The starting design was a 126-residue nanobody directed at a PqqD family peptide modification chaperone from Clostridiaceae.

Target sequence: MIKDTQYILNPDYELRRLQNQLVLTEKNSANTNSELILLNSTGELIIENLLSKKNFKELLTIVSKAFNIQSDLILDDMNSFINNLLSKNIIIKIEK

Starting nanobody: QVQLVESGGGLVQAGDSLRLSCAASGRIFSDDIMGWFRQALGKEREFVAVIRWSGSFTYYTDSVKGRFTISRDNAKNTVYLQMNSLKPEDTAVYYCARWRPDPFSSSVSESTVDYWGQGTQVTVSS

The two are predicted to dock like this:
């Protein structure tokens, strides 16, 4: 039950492409404390898939498959990334 | 231990050019981010420009666009800020900044800077 916690990109954020860089920015960033988040190809894949709700296992499978990397090798880094996004309210949990 | 050493500051007249240099110790990887902030007397430190070390991305604050150019030299582990058409409003202490790479993203803001230089003074007289 709790094992299937789902996540989604906070609708206050948007993906923008500046030059050859995918950037994640807050839509109403009048706040000077706003962060500019530069996504690499792995981060891009994760965020693009969080435009709809996904649980951690789905995201891990998507990344593992896309880059042909064993899930165990990226597990800790992905968990840290997801938790960091949660702590900054960039992605949000979907309950029930 | 990472160290950043700025140089190239000085006193110039409005309309002049200066090039700031920031030499970094240790290896710089293609995903690393480096950049410049500045702090005028009595004001908050503000973002000026950043560059991804690969050279694939640069970004400037609005007040310097078209006048300042950020670049890097891989062989010298050095980032540059070429400042053209200098104005008295550009007078500030300029700080070099470096962000460590993350596996999936790089967060770029003053609060996430991993390493700061000691600063170099640029003074533009009218």

Residues are numbered sequentially along each chain, not by an antibody scheme. All structures and binding effects described here were computed, not measured.

The nanobody's CDR3 lay along a target strand, with S106 and V108 pairing backbone to backbone with target L38 and L36. F104 bonded to the backbone of target N40 and nestled among the helix residues T42, G43, I46, D77, M78 and F81. From CDR2, F57 and Y59 covered a leucine-rich patch around target L18, while R52 and T58 hydrogen-bonded to target Q21 and Q19.

Each variant was compared with the reference, meaning the best design up to that point. Replacements always refer to the nanobody.

## Variant 1: positions 104 and 106

The CDR3 replacements F104→L and S106→G were together predicted to impair binding. No reliable pose emerged. Leucine offers less surface than a phenyl ring to the target's helices, and glycine may have loosened the backbone that paired with target L38. Either could have been responsible.

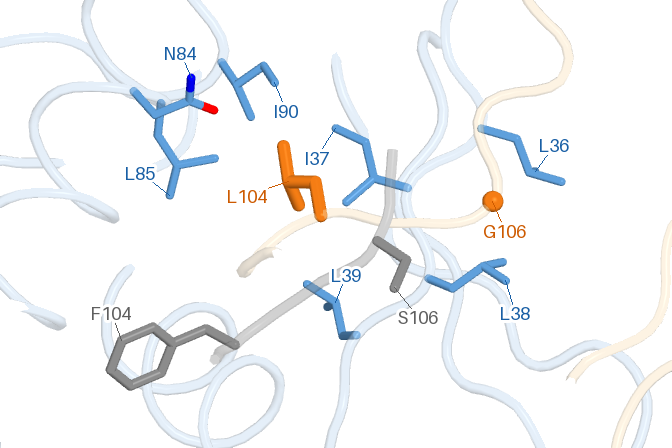
F104→L and S106→G laid onto the reference pose near target L36 to L39, N84, L85 and I90, with old side chains gray, new ones orange and target residues blue. Here and below, any dashes link polar atoms that lie close in one sampled model; the text goes by what most predictions agree on, which may be fewer bonds.

## Variant 2: positions 57 and 104

With F57→L in CDR2 and F104→T in CDR3, computed binding went down. The model could not place this variant with confidence. F57 had covered target L18, Q19, Q21 and L38, so aromatic packing was at stake in both loops. Small, polar threonine seemed an especially poor match for target I46, M78 and F81.

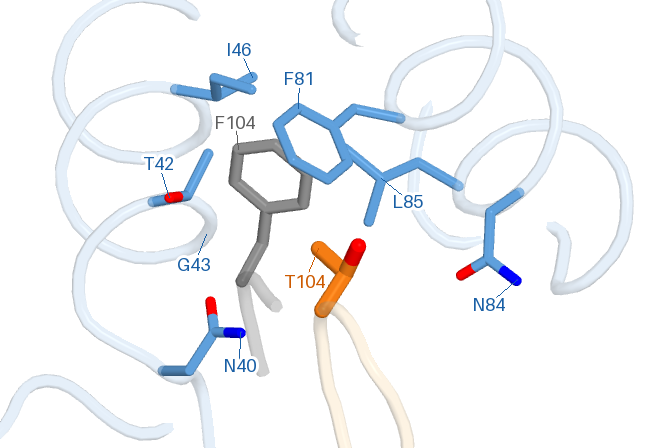
F104→T among target N40, T42, G43, I46 and F81.

## Variant 3: positions 59 and 107

Y59→N in CDR2, combined with S107→N in CDR3, was predicted to be damaging. Y59 had rested on target L18 and L36, and S107 had hydrogen-bonded to target E35. Asparagine covers leucines poorly and has a different bonding geometry from serine, but without a trustworthy pose both explanations remained conjecture.

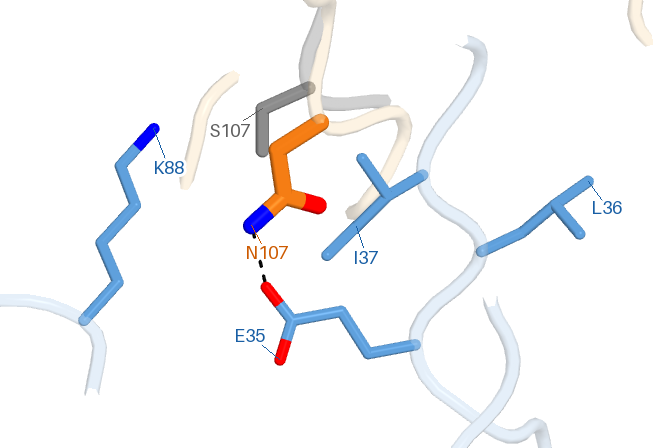
S107→N near target E35, L36, I37 and K88.

## Variant 4: position 105

S105→G in CDR3 was predicted to be tolerated, with binding about unchanged. Serine had leaned on target L39, whereas glycine only grazed L38, L39, N40 and F81. The serine side chain apparently contributed little, and the reference was retained.

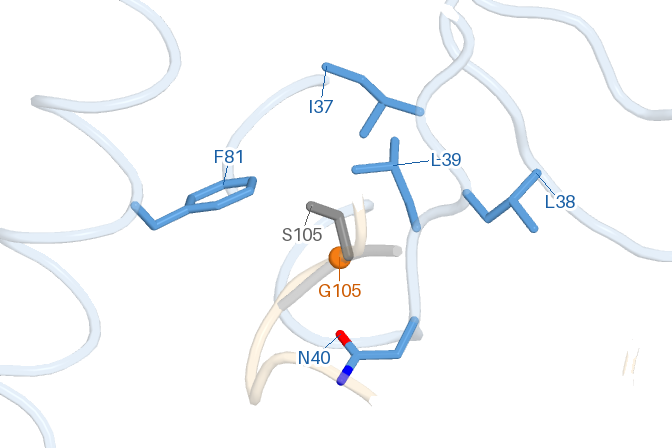
S105→G beside target I37 to N40 and F81.

## Variant 5: position 52

R52→L in CDR2 left computed binding about level. Leucine could not keep arginine's hydrogen bond to target Q21 and scarcely reached that residue. Elsewhere, F104 lost contact with target I46, and S105 with target L39. The Q21 bond therefore appeared dispensable, although the reference kept its arginine.

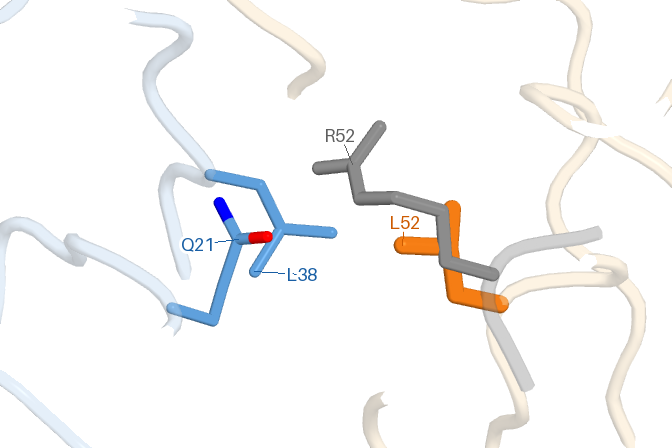
R52→L near target Q21 and L38.

## Variant 6: positions 56 and 108

Introducing S56→L in CDR2 and V108→F in CDR3 was predicted to impair binding. The resulting pose was uncertain. S56 had only brushed target Q19, while V108 had paired with target L36 and packed against L38. A phenyl ring may have crowded that pairing, though a contribution from the new leucine could not be excluded.

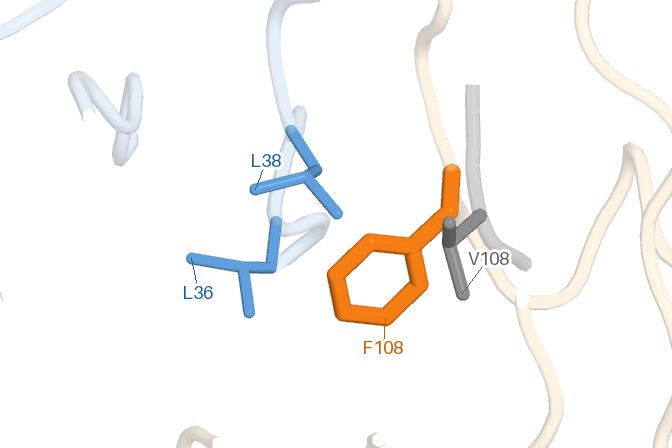
V108→F against target L36 and L38.

## Variant 7: position 103

P103→A in CDR3 was predicted to be highly advantageous. Alanine kept proline's backbone hydrogen bond to target N40 and its packing on D77. The differences lay elsewhere: S107 gained a hydrogen bond to target K88, framework R45 gained a backbone hydrogen bond to target N33, and F104 lost contact with target G43.

Proline's ring restricts the backbone, so removing it may have let the loop settle more comfortably. This variant became the reference.

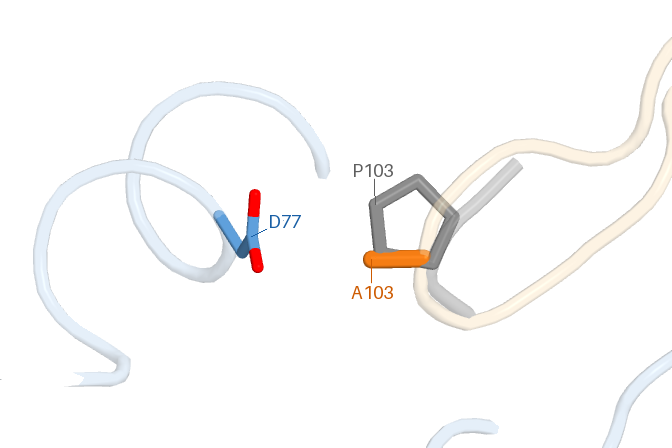
P103→A next to target D77.

## Variant 8: positions 105 and 107

Computed binding fell sharply with S105→T and S107→K in CDR3. No dependable pose was found. S107 had bridged target E35 and K88, a role suited to a hydroxyl that can both donate and accept hydrogen bonds. Lysine might attract E35 but would repel K88. Threonine's added branch beside target L39 could also have interfered.

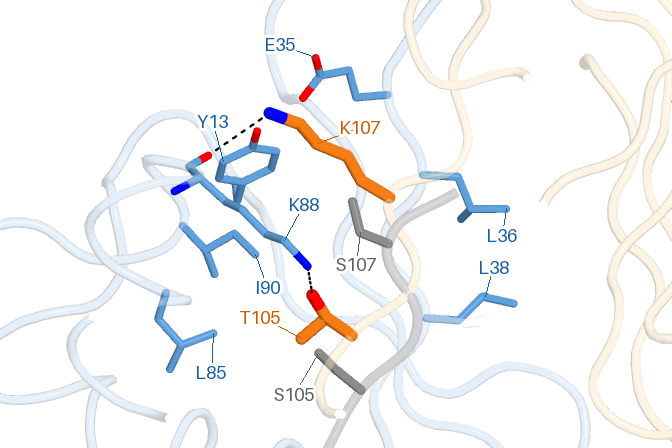
S105→T and S107→K near target E35, L36, L38, L85 and K88.

## Variant 9: position 109

S109→R in CDR3 was predicted to be very damaging. Arginine preserved serine's packing on target E35 and added a salt bridge to it. However, its positive charge came close to target K88, and R45 lost its bond to target N33. Repulsion and bulk probably outweighed the salt bridge, a reminder that a charge has to suit all its neighbors.

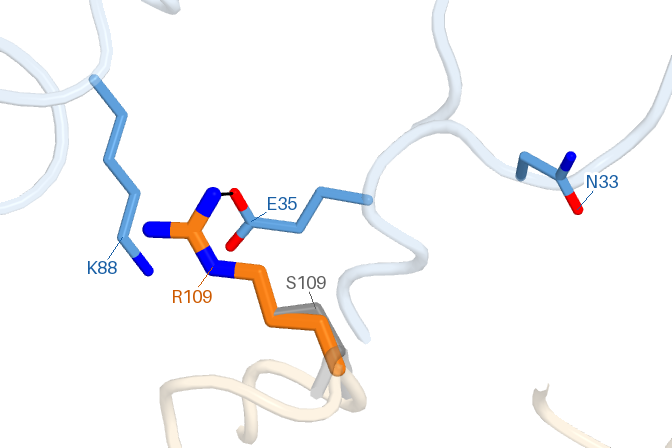
S109→R with target N33, E35 and K88.

## Variant 10: positions 52 and 109

R52→K in CDR2 and S109→A in CDR3 were jointly predicted to improve binding. Lysine still hydrogen-bonded to target Q21, and alanine still packed on target E35. These unchanged contacts did not explain the gain, and neither replacement could be credited alone. Both joined A103 in the new reference.

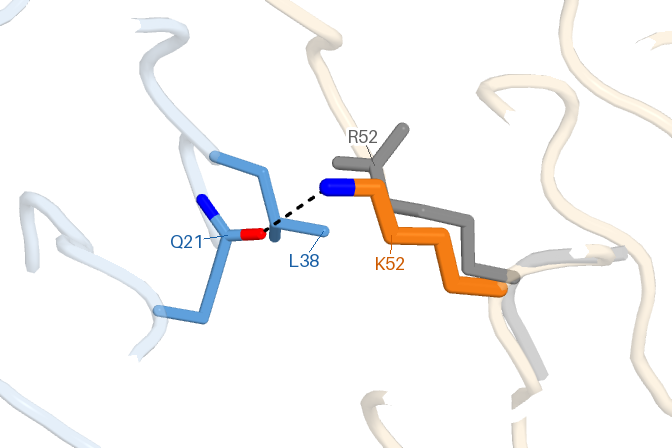
R52→K beside target Q21 and L38.

## Variant 11: positions 57 and 59

The CDR2 pair F57→Y and Y59→R was predicted to impair binding severely. The nanobody shifted on the target, and S107 lost its bond to target K88. Y57 kept most of phenylalanine's contacts but no longer reached target V23, which F57 touched in this reference. R59 stayed on target L36 but left L18. Added polarity and charge plausibly suited this leucine-rich surface poorly.

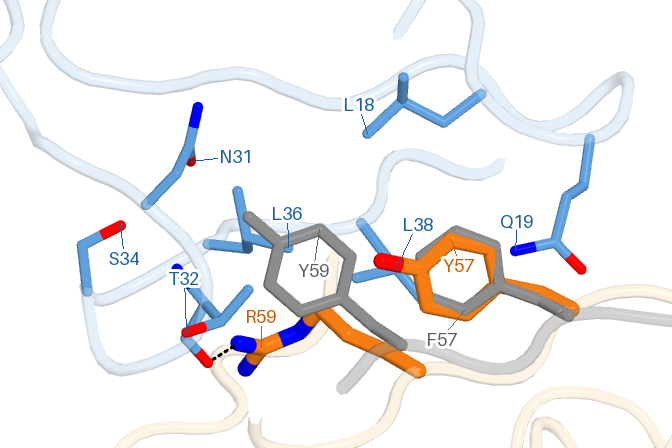
F57→Y and Y59→R near target L18, Q19, S34, L36 and L38.

## Variant 12: positions 59 and 104

With Y59→G in CDR2 and F104→H in CDR3, computed binding dropped steeply. The model gave no convincing placement. Glycine removed the ring that had covered target L18 and L36, while histidine offered a smaller, more polar ring to the helical pocket. Both changes probably cost hydrophobic packing.

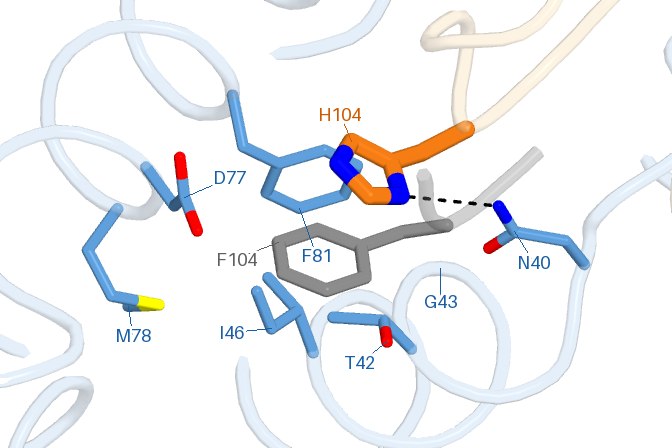
F104→H among target N40, T42, I46, D77, M78 and F81.

## Variant 13: positions 33 and 106

Computed binding went up with I33→V in CDR1 and S106→T in CDR3. The shorter valine largely withdrew from target L38, and threonine maintained serine's backbone pairing with it. Meanwhile K52 and V108 picked up packing on that same leucine.

Valine may have made room for these neighbors, and threonine's preference for extended backbones may have steadied the pairing. Their effects were not separated, and both entered the reference.

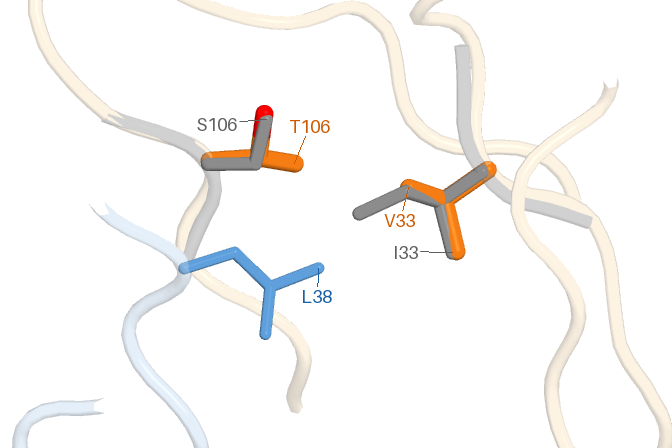
S106→T and I33→V around target L38.

## Variant 14: positions 106 and 112

The CDR3 replacements T106→I and T112→I were predicted to be strongly damaging. The pose became unreliable. T106 had paired with target L38, and T112 had lain at the fringe of target K88. Isoleucine also favors strands, so backbone preference was an unlikely cause. Extra bulk or a lost hydroxyl at either position was more plausible.

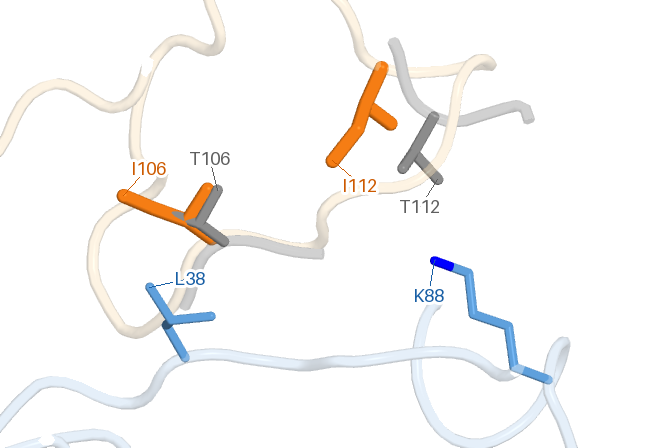
T106→I and T112→I with target L38 and K88.

## Variant 15: positions 103 and 105

A103→N and S105→F, both in CDR3, sent computed binding far down. Asparagine kept the backbone bond to target N40 and hydrogen-bonded to D77, where alanine had only packed. Phenylalanine extended serine's contact with target L39 to I37, F81 and N84.

Yet K52 came off target L38, and S107 lost its bond to target K88. The larger side chains may have made their local contacts at the expense of the overall fit.

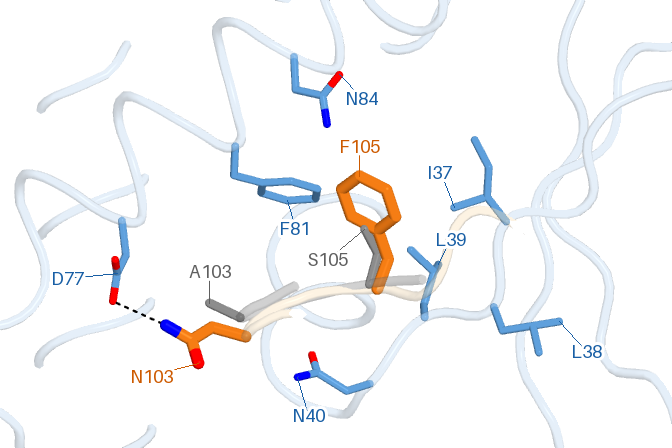
S105→F and A103→N near target I37 to N40, D77, F81 and N84.

## Variant 16: positions 52 and 108

K52→W in CDR2 with V108→I in CDR3 was predicted to impair binding greatly. Tryptophan still packed on target L38 but gave up the Q21 hydrogen bond. Isoleucine retained valine's contacts with target L36 and L38, while S105 lost touch with target L39. Since losing the Q21 bond had been tolerated with R52→L, crowding around L38 was the likelier explanation.

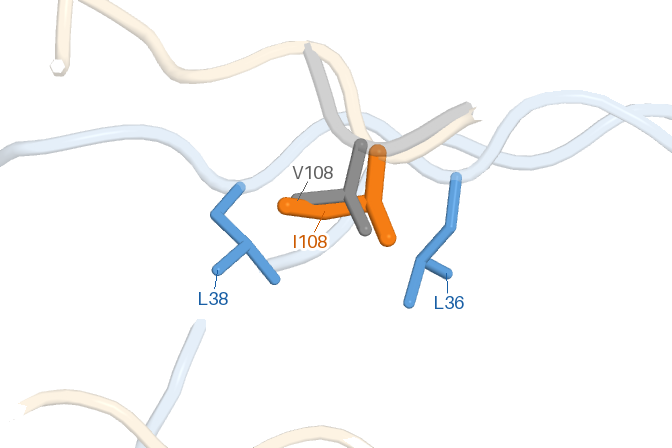
V108→I against target L36 and L38.

## The resulting design

The best design overall was variant 13, carrying I33→V, R52→K, P103→A, S106→T and S109→A. It had a confidently modelled interface and was predicted to bind far better than the start.

Final nanobody: QVQLVESGGGLVQAGDSLRLSCAASGRIFSDDVMGWFRQALGKEREFVAVIKWSGSFTYYTDSVKGRFTISRDNAKNTVYLQMNSLKPEDTAVYYCARWRPDAFSTSVAESTVDYWGQGTQVTVSS

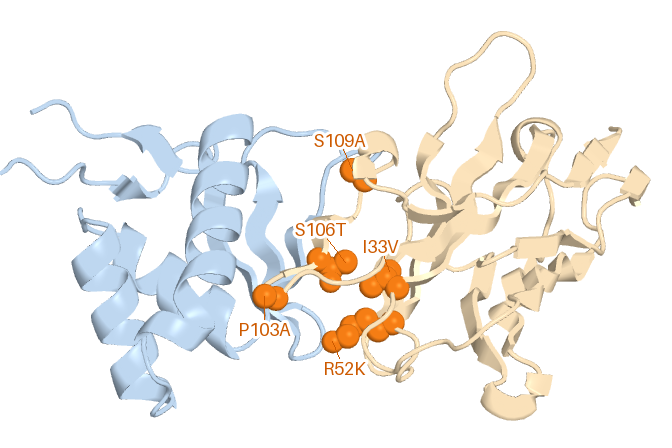
The final complex, with the target pale blue, the nanobody pale orange and side chains that differ from the start as orange spheres.

The predictions favored a CDR3 whose backbone at 104, 106 and 108 paired with target N40, L38 and L36. They favored keeping F104 between the helices, F57 and Y59 over the leucine patch, and S107 between target E35 and K88, although these residues were only ever replaced in pairs.

Elsewhere, modest side chains fared best: alanine at 103, serine or glycine at 105, threonine at 106, alanine at 109, and valine at 33 and 108, with flexible lysine at 52. The clearest single gain in predicted binding came from replacing proline at 103. The predictions argued against positive charge near target K88, extra bulk along the paired strand, and smaller or more polar substitutes for the interface aromatics.